Nanobody variants against Bifidobacterium longum subsp. infantis thymidylate kinase

Target, thymidylate kinase: MSGLFVSFEGVDGVGKTTQVERLRAYLEAQGRTVVVTREPGGTVLGKAIRQLLLHGVDGGAVDIAPRAEALLFAADRAQHVAETIRPALERGEVVITDRYLDSSLAYQAGGRELTPEEIRSLSMWATNNLLPDRTYLLDMDPALSHNRLEHAEDRMESAGSDFQSRTRQAFLDLAAAEPNRFHVIDASQSIEQVWSAIEADIQTLLRDNVADVDTVMARSGASTGAVTMGGVR

Starting nanobody (both chains numbered sequentially): EVQLVESGGRLVRTGGSLRLSCAASGSTVRALEVGWFRQAPGKEREVVALIQPFSDDTWHADFVKGRFTISRDNAKNTVYLQMNSLKPEDTAVYYCAARSRETGKSYWGQGTQVTVSS

Predicted complex (target, then binder):
Amino acid sequence: MSGLFVSFEGVDGVGKTTQVERLRAYLEAQGRTVVVTREPGGTVLGKAIRQLLLHGVDGGAVDIAPRAEALLFAADRAQHVAETIRPALERGEVVITDRYLDSSLAYQAGGRELTPEEIRSLSMWATNNLLPDRTYLLDMDPALSHNRLEHAEDRMESAGSDFQSRTRQAFLDLAAAEPNRFHVIDASQSIEQVWSAIEADIQTLLRDNVADVDTVMARSGASTGAVTMGGVR
Amino acid sequence: EVQLVESGGRLVRTGGSLRLSCAASGSTVRALEVGWFRQAPGKEREVVALIQPFSDDTWHADFVKGRFTISRDNAKNTVYLQMNSLKPEDTAVYYCAARSRETGKSYWGQGTQVTVSS
Repeated sequence: MSGLFVSFEGVDGVGKTTQVERLRAYLEAQGRTVVVTREPGGTVLGKAIRQLLLHGVDGGAVDIAPRAEALLFAADRAQHVAETIRPALERGEVVITDRYLDSSLAYQAGGRELTPEEIRSLSMWATNNLLPDRTYLLDMDPALSHNRLEHAEDRMESAGSDFQSRTRQAFLDLAAAEPNRFHVIDASQSIEQVWSAIEADIQTLLRDNVADVDTVMARSGASTGAVTMGGVR
Repeated sequence: EVQLVESGGRLVRTGGSLRLSCAASGSTVRALEVGWFRQAPGKEREVVALIQPFSDDTWHADFVKGRFTISRDNAKNTVYLQMNSLKPEDTAVYYCAARSRETGKSYWGQGTQVTVSS
């Protein structure tokens, strides 16, 4: 079987972790070896980078310039691909990552100094052009998040989904630009309904993945530097 | 541990302006979802404004839209609430709160009193 690379994307609080764990269990039941990982912080180096990005530098009030921030995210991604993702894919394993380069495009691009084209070019260089075979975008419609809060403390979580204007639209625009890679799922549905959509879609990828391995093995000439009909190697 | 300290609350006249500050330690405000909340006497605490980590996206409640603006200064590790065109109904204790994306844990400041008089 060839490797299969899957990413989960979306704003915080849409249930990505739950679905990642269900997908892992399903794929293991199908006989696949599964690597579950995340960004930032998917490697030992990445954990150090995650600390800088999320907790700052030495407790001091240091403003990390937008370009430096983008480079730190890209450095985490570069190490993650080199150390974890690509080796697992080369072993024929399934990689599930919670966030990847689409998060940088949705969160970082279009802000103060950084264009989408610059962020995409940086991420594509950092990963040596490695994209997921499928990206599951868990999307929460703001109209469906208007459940009343019983206490003010809970409004931070509910209002997080209300932040969906620019970042949510950025994710949706990415999905529209790559409809074969992205699968957009309504995350306001129940856990079971969201899972049912993922299960149905991943089954199609597994069918094609088995066929692709057989085709690649037949064409690679792994047994002998094979000669093709038509004289081209 | 994240700690938040609000400041800047005072007595102001109707129509006046005021800026509240929320100084953070233990984490960078760039990486936190940060919000301003308020609680008037005898009322429940309500959300006023929010700012997202990394994206600079903001949200403001309808009752303050066009009058209040949340902002972030990463070099000072501080979040602000600029309050313009103040009304007596804006009288409340204002709280800064933050949520960690990493743990989902929320942190609250002690509050700062804003009083708007006629």

All structures and binding effects here are computed predictions, and none comes from an experiment.

1. The first round makes A31→I in CDR1 and D56→Y in CDR2. Put simply, the pair is predicted to make the binder stick less tightly than the starting design. Originally, A31 rests against target L54 and D56 forms a salt bridge with target R112. Tyrosine gives up that charge, and isoleucine may crowd a spot that suits a methyl group, but the variant has no reliable pose to check either idea against. The start remains the current lead.

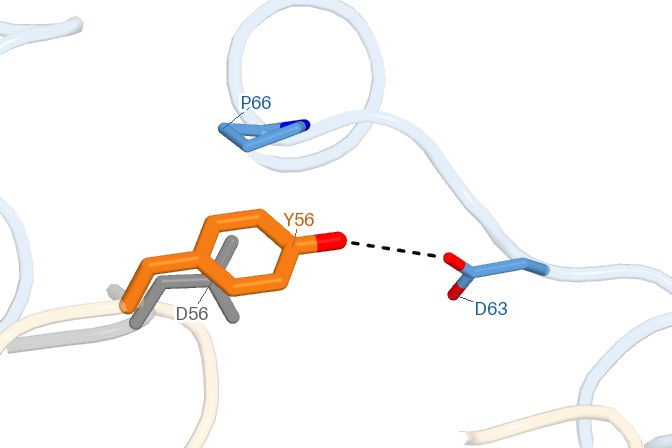
D56→Y near target D63 and P66, with the old binder overlaid on the new pose (old side chain gray, new one orange, target residues blue). Only one of the repeated predictions is pictured each time, with dashes for its possible hydrogen bonds; a bond that most other predictions lack is treated as absent in the text.

2. This round changes CDR3 with R99→F and R101→Y. Predicted target engagement is reduced relative to the current lead. Binder R99 had touched target E157, while R101 formed a salt bridge with target D12. Removing two positive charges beside acidic residues is a plausible cost, though the new complex is too uncertain to show it. Neither change is kept.

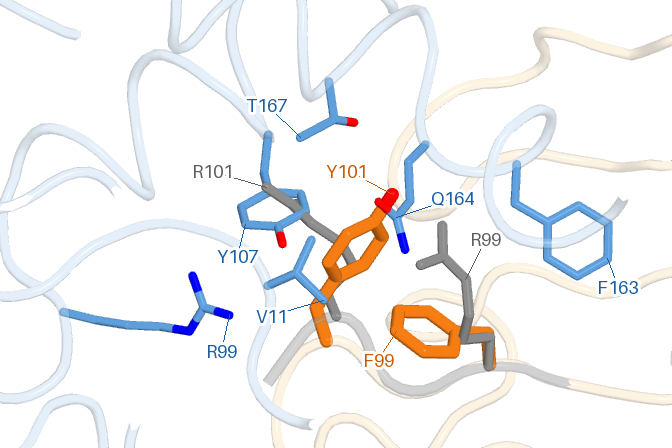
R99→F and R101→Y, with the old binder overlaid on the new pose, among target V11, R99, Y107 and F163.

3. Next come E33→P, Q52→R and R99→Y, one in each CDR. Carrying these, the binder is modelled to bind less readily. In the current lead, E33 lies against target M156 and F163, Q52 against F163, and R99 against E157. Proline could distort the backbone, but without a dependable pose the blame cannot be assigned to any one change. All three are dropped.

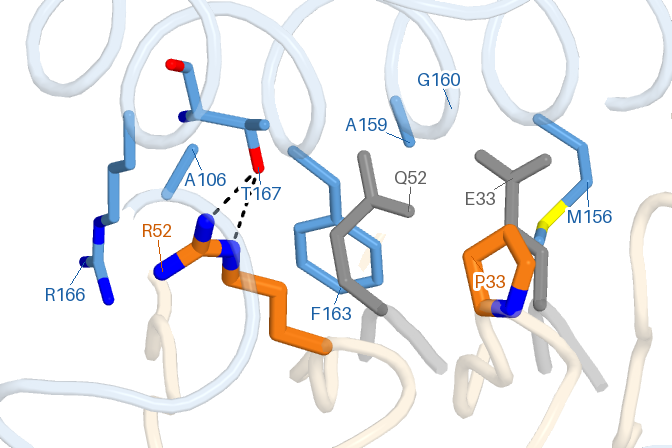
Q52→R and E33→P with target M156, A159, F163 and R166.

4. Here E102→L is tried alone in CDR3. Assuming the binder acquires it, the complex is predicted to be about as stable as before. Glutamate touches target R50 and L54; leucine lies against P40, L53 and L54 and hydrogen bonds to R50 through its backbone. That greasy patch looks suitable for leucine, but contacts lost elsewhere, including binder A31 on target L54, may offset the benefit. The current lead keeps E102.

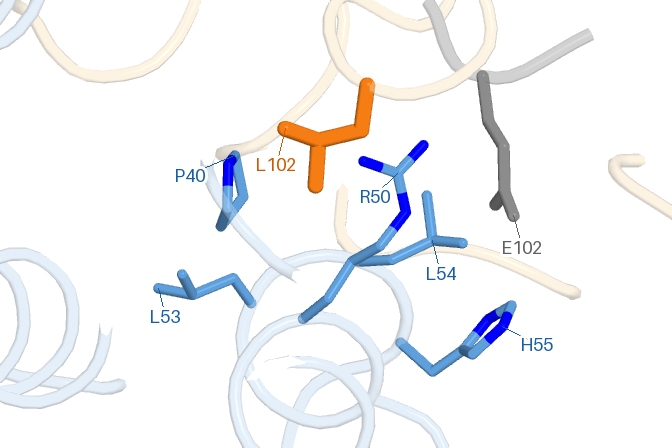
E102→L with target P40, R50, L53, L54 and H55.

5. This round combines R99→Y, E102→L and G104→D in CDR3. The set is expected to leave binding roughly as is. The pose shifts, and binder position 99 trades target E157 for D12. L102 sits against target P40, R50, L53 and L54, with a backbone hydrogen bond to R38. D104, like the glycine before it, finds no lasting partner. The contacts seem rearranged without net gain, and the set is not carried forward.

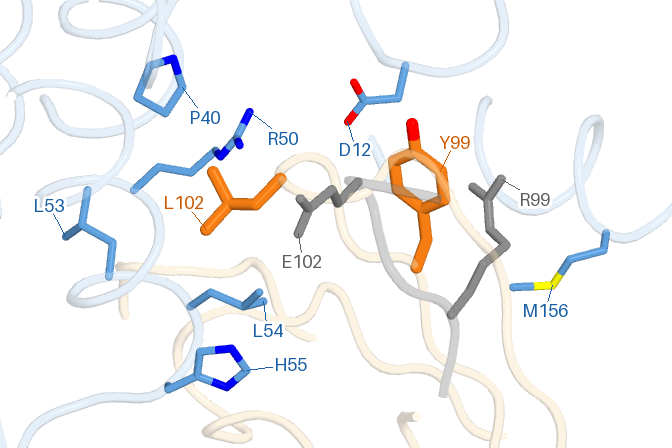
E102→L and R99→Y with target D12, P40, R50, L53 and L54.

6. The changes are E33→F and G35→Y in CDR1, plus D57→E in CDR2. Predicted affinity afterwards stands below that of the current lead. E33 had contacted target M156 and F163, G35 only grazed M156, and D57 made a salt bridge to R166 and a hydrogen bond to the T167 backbone. A longer acid might spoil that geometry, or two new rings might crowd each other, but the variant cannot be placed with confidence. It is set aside.

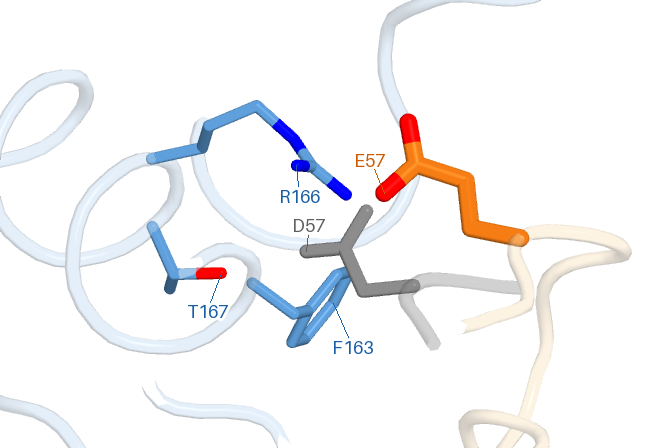
D57→E with target F163, R166 and T167.

7. Now T28→Y and R30→N in CDR1 join T58→I in CDR2. In short, they make the modelled binder hold the target less tightly. T28 had nestled against target L54 and H55, R30 paired with E69, and T58 just brushed F163. Asparagine cannot replace the salt bridge, and tyrosine may be too bulky at 28, although no trustworthy pose supports either guess. The current lead stands.

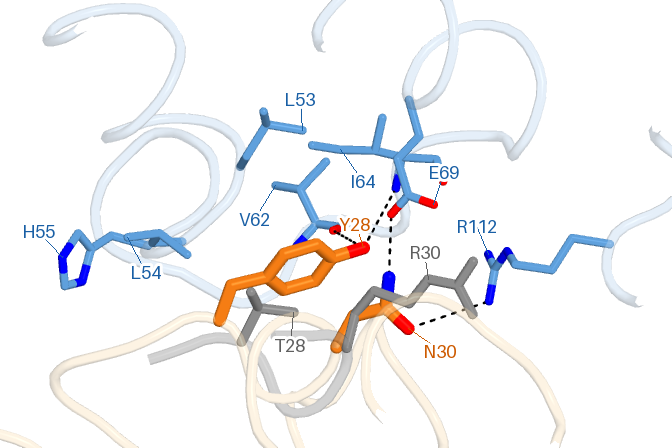
T28→Y and R30→N with target L54, H55, E69 and R112.

8. This round pairs R99→Y with R101→W. The computed effect is improved target engagement over the current lead. Binder R101 had a salt bridge to target D12, but also sat near the like charge of the target's own R99. Tryptophan lies against both and reaches target P40 and L54, while Y99 contacts D12 in place of E157. Less repulsion and more buried surface may outweigh the lost salt bridge. Aromatic rings alone cannot be the explanation, given round 2, so the particular fit probably matters. Both changes enter the current lead.

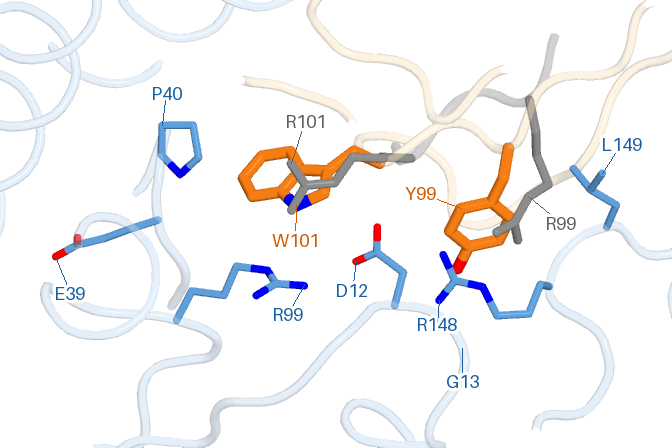
R101→W and R99→Y with target D12, P40, R99 and L149.

9. On that background come G35→W, Y99→R and W101→M. With these in place, the binder is predicted to bind more readily. The pose shifts, and W35 lies against target H146 and L149, where glycine had no consistent contact. Framework residues F37 and V47 join it on H146. The restored binder R99 hydrogen bonds to the backbones of target D12 and S145 and touches L149. M101 keeps only the contact with target R99. The new hydrophobic cluster is an appealing explanation, but no variant isolates it. This becomes the current lead.

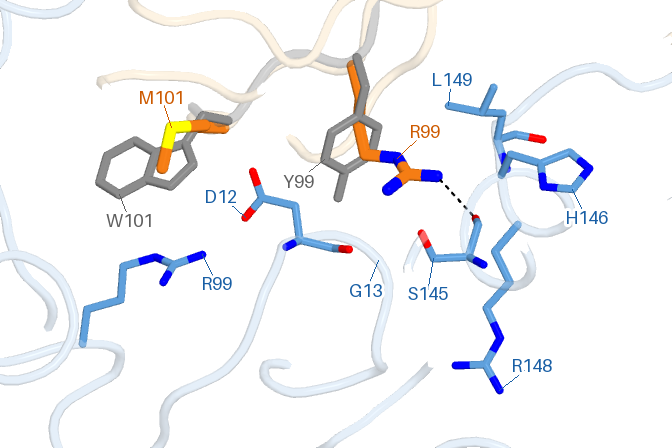
Y99→R and W101→M with target D12, R99, S145, H146 and L149.

10. Next are D57→N and E102→L. If the binder takes both, the complex is expected to be less stable. D57 had hydrogen bonded to target S165 and T167 and to the backbones of R166 and T167; asparagine still touches R166 and bonds to T167, but loses the rest. L102 adds contact with target P40 and L53 while giving up the hydrogen bond that E102 now makes to H55. Binder R30 also switches its salt bridge from target E69 to D63. The thinner polar network may be the cost, and neither change is kept.

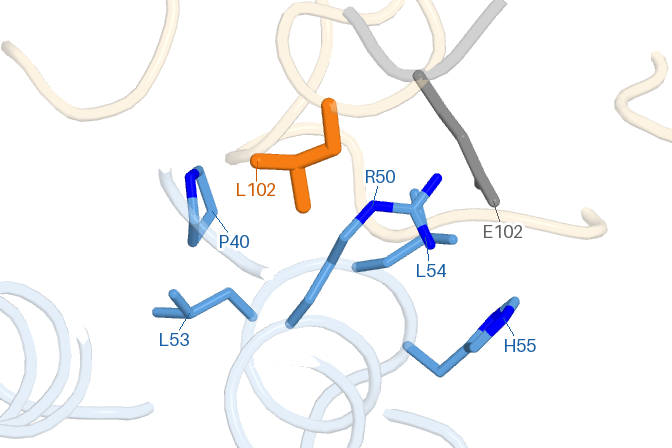
E102→L beside target P40, R50, L53, L54 and H55.

11. E102→L is now tested by itself on the current lead. It is expected to weaken binding. Leucine touches target P40, R50, L53, L54 and F73, yet the hydrogen bond to H55 disappears. Binder A31 also leaves target L54, and binder F54 leaves target L53 and L54. The same change was about neutral in round 4, when E102 had no bond to H55, which suggests that glutamate is worth more in this pose. E102 stays.

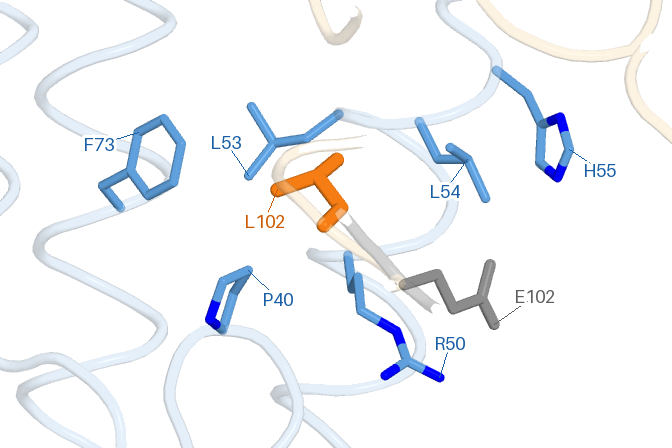
E102→L with target P40, R50, L53, L54, H55 and F73.

12. This round makes S106→Y in CDR3. Computed affinity stands about level with that of the current lead. Serine touches target L149 and E150 and hydrogen bonds to the E150 backbone. Tyrosine instead meets E153 and M156 and bonds to E157. The pose shifts, taking binder W35 from target H146 and L149 over to M156 and G160. It looks like an even trade, and S106 is retained.

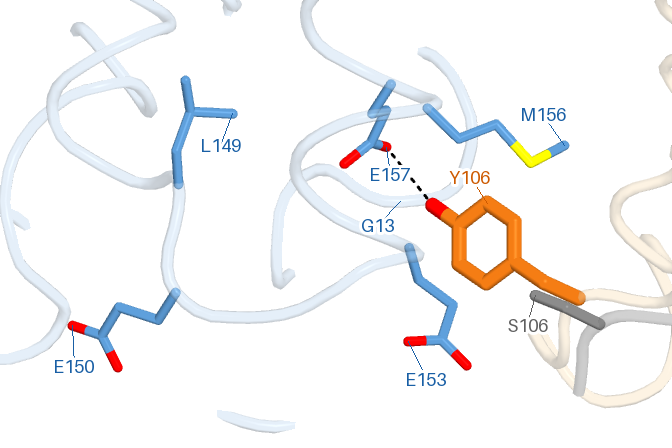
S106→Y with target L149, E150, E153, M156 and E157.

13. CDR2 receives P53→G and D57→N. Simply put, the predicted result is a looser hold on the target. Proline rests on target Y107, which glycine hardly reaches, and glycine probably makes the loop floppier too. N57 gains a bond to the target A106 backbone but loses those to S165 and the R166 and T167 backbones. CDR1 also loses hydrogen bonds to target L54 and H55. D57→N has now featured in two weaker variants, though never alone. The pair is dropped.

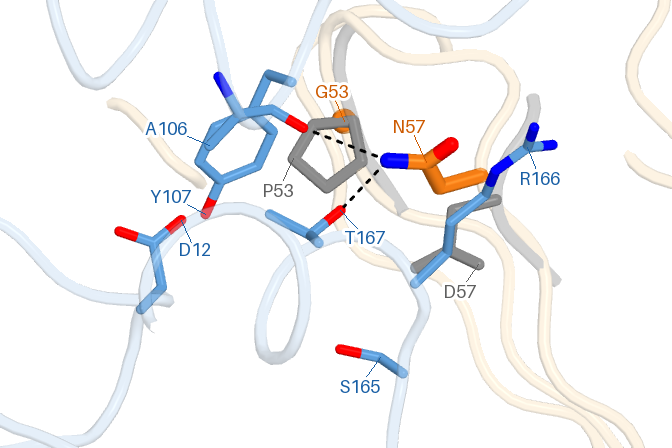
D57→N and P53→G with target A106, Y107, S165, R166 and T167.

14. The change here is G104→E in CDR3. Predicted target engagement is improved relative to the current lead. Glycine had no stable contact, whereas glutamate hydrogen bonds to target T17, apparently outweighing the nearby like charge of target D98. Aspartate found no partner here in round 5, so the extra reach may matter, although that variant also differed elsewhere. The change is kept.

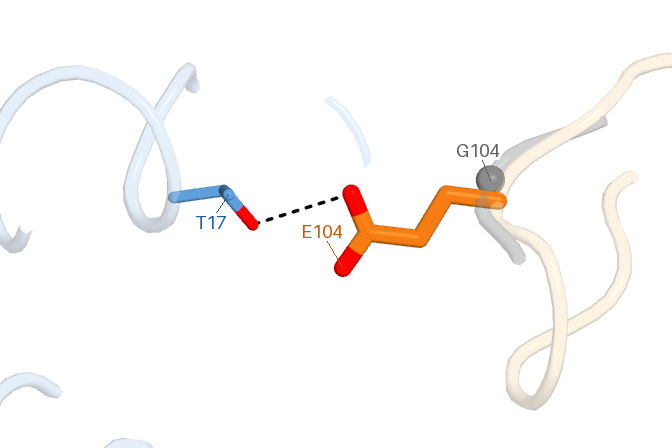
G104→E with target T17.

The best design overall comes from round 14. It differs from the start by G35→W, R101→M and G104→E, and is predicted to bind far better, with a confidently modelled interface.

Its sequence: EVQLVESGGRLVRTGGSLRLSCAASGSTVRALEVWWFRQAPGKEREVVALIQPFSDDTWHADFVKGRFTISRDNAKNTVYLQMNSLKPEDTAVYYCAARSMETEKSYWGQGTQVTVSS

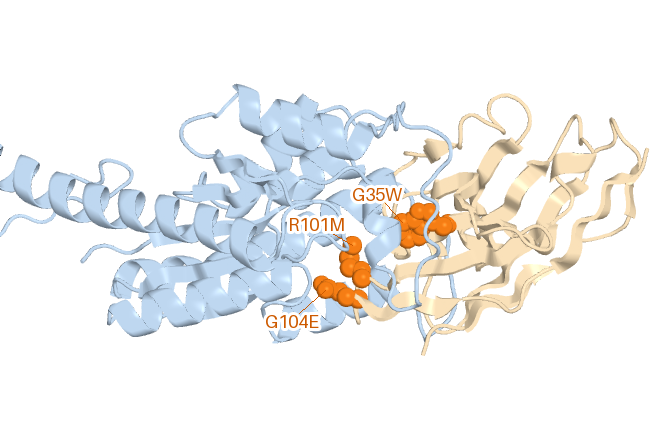
The whole final complex, with the target pale blue, the binder pale orange and the side chains that differ from the start as orange spheres.

For this target, the predictions favor hydrophobic cover on two patches. Binder W35 and F37 cover target H146 and L149, flanked by V47 and W108. Binder F54 lies on target L53, L54 and F73, with the small T28 and A31 also on L54. The favored design also keeps proline at 53 against target Y107 and an uncharged methionine at 101 beside target R99.

Around these patches, the predictions favor polar side chains with specific target partners: R30 with E69, D57 with S165 through T167, binder R99 with the D12 and S145 backbones, E102 with H55, and E104 with T17. They argue against leucine at 102 once the H55 bond is present, even though it touches more of the target. Replacing D57, or disturbing R30, P53 or D56, also looks risky, though those changes were only tried in combination with others.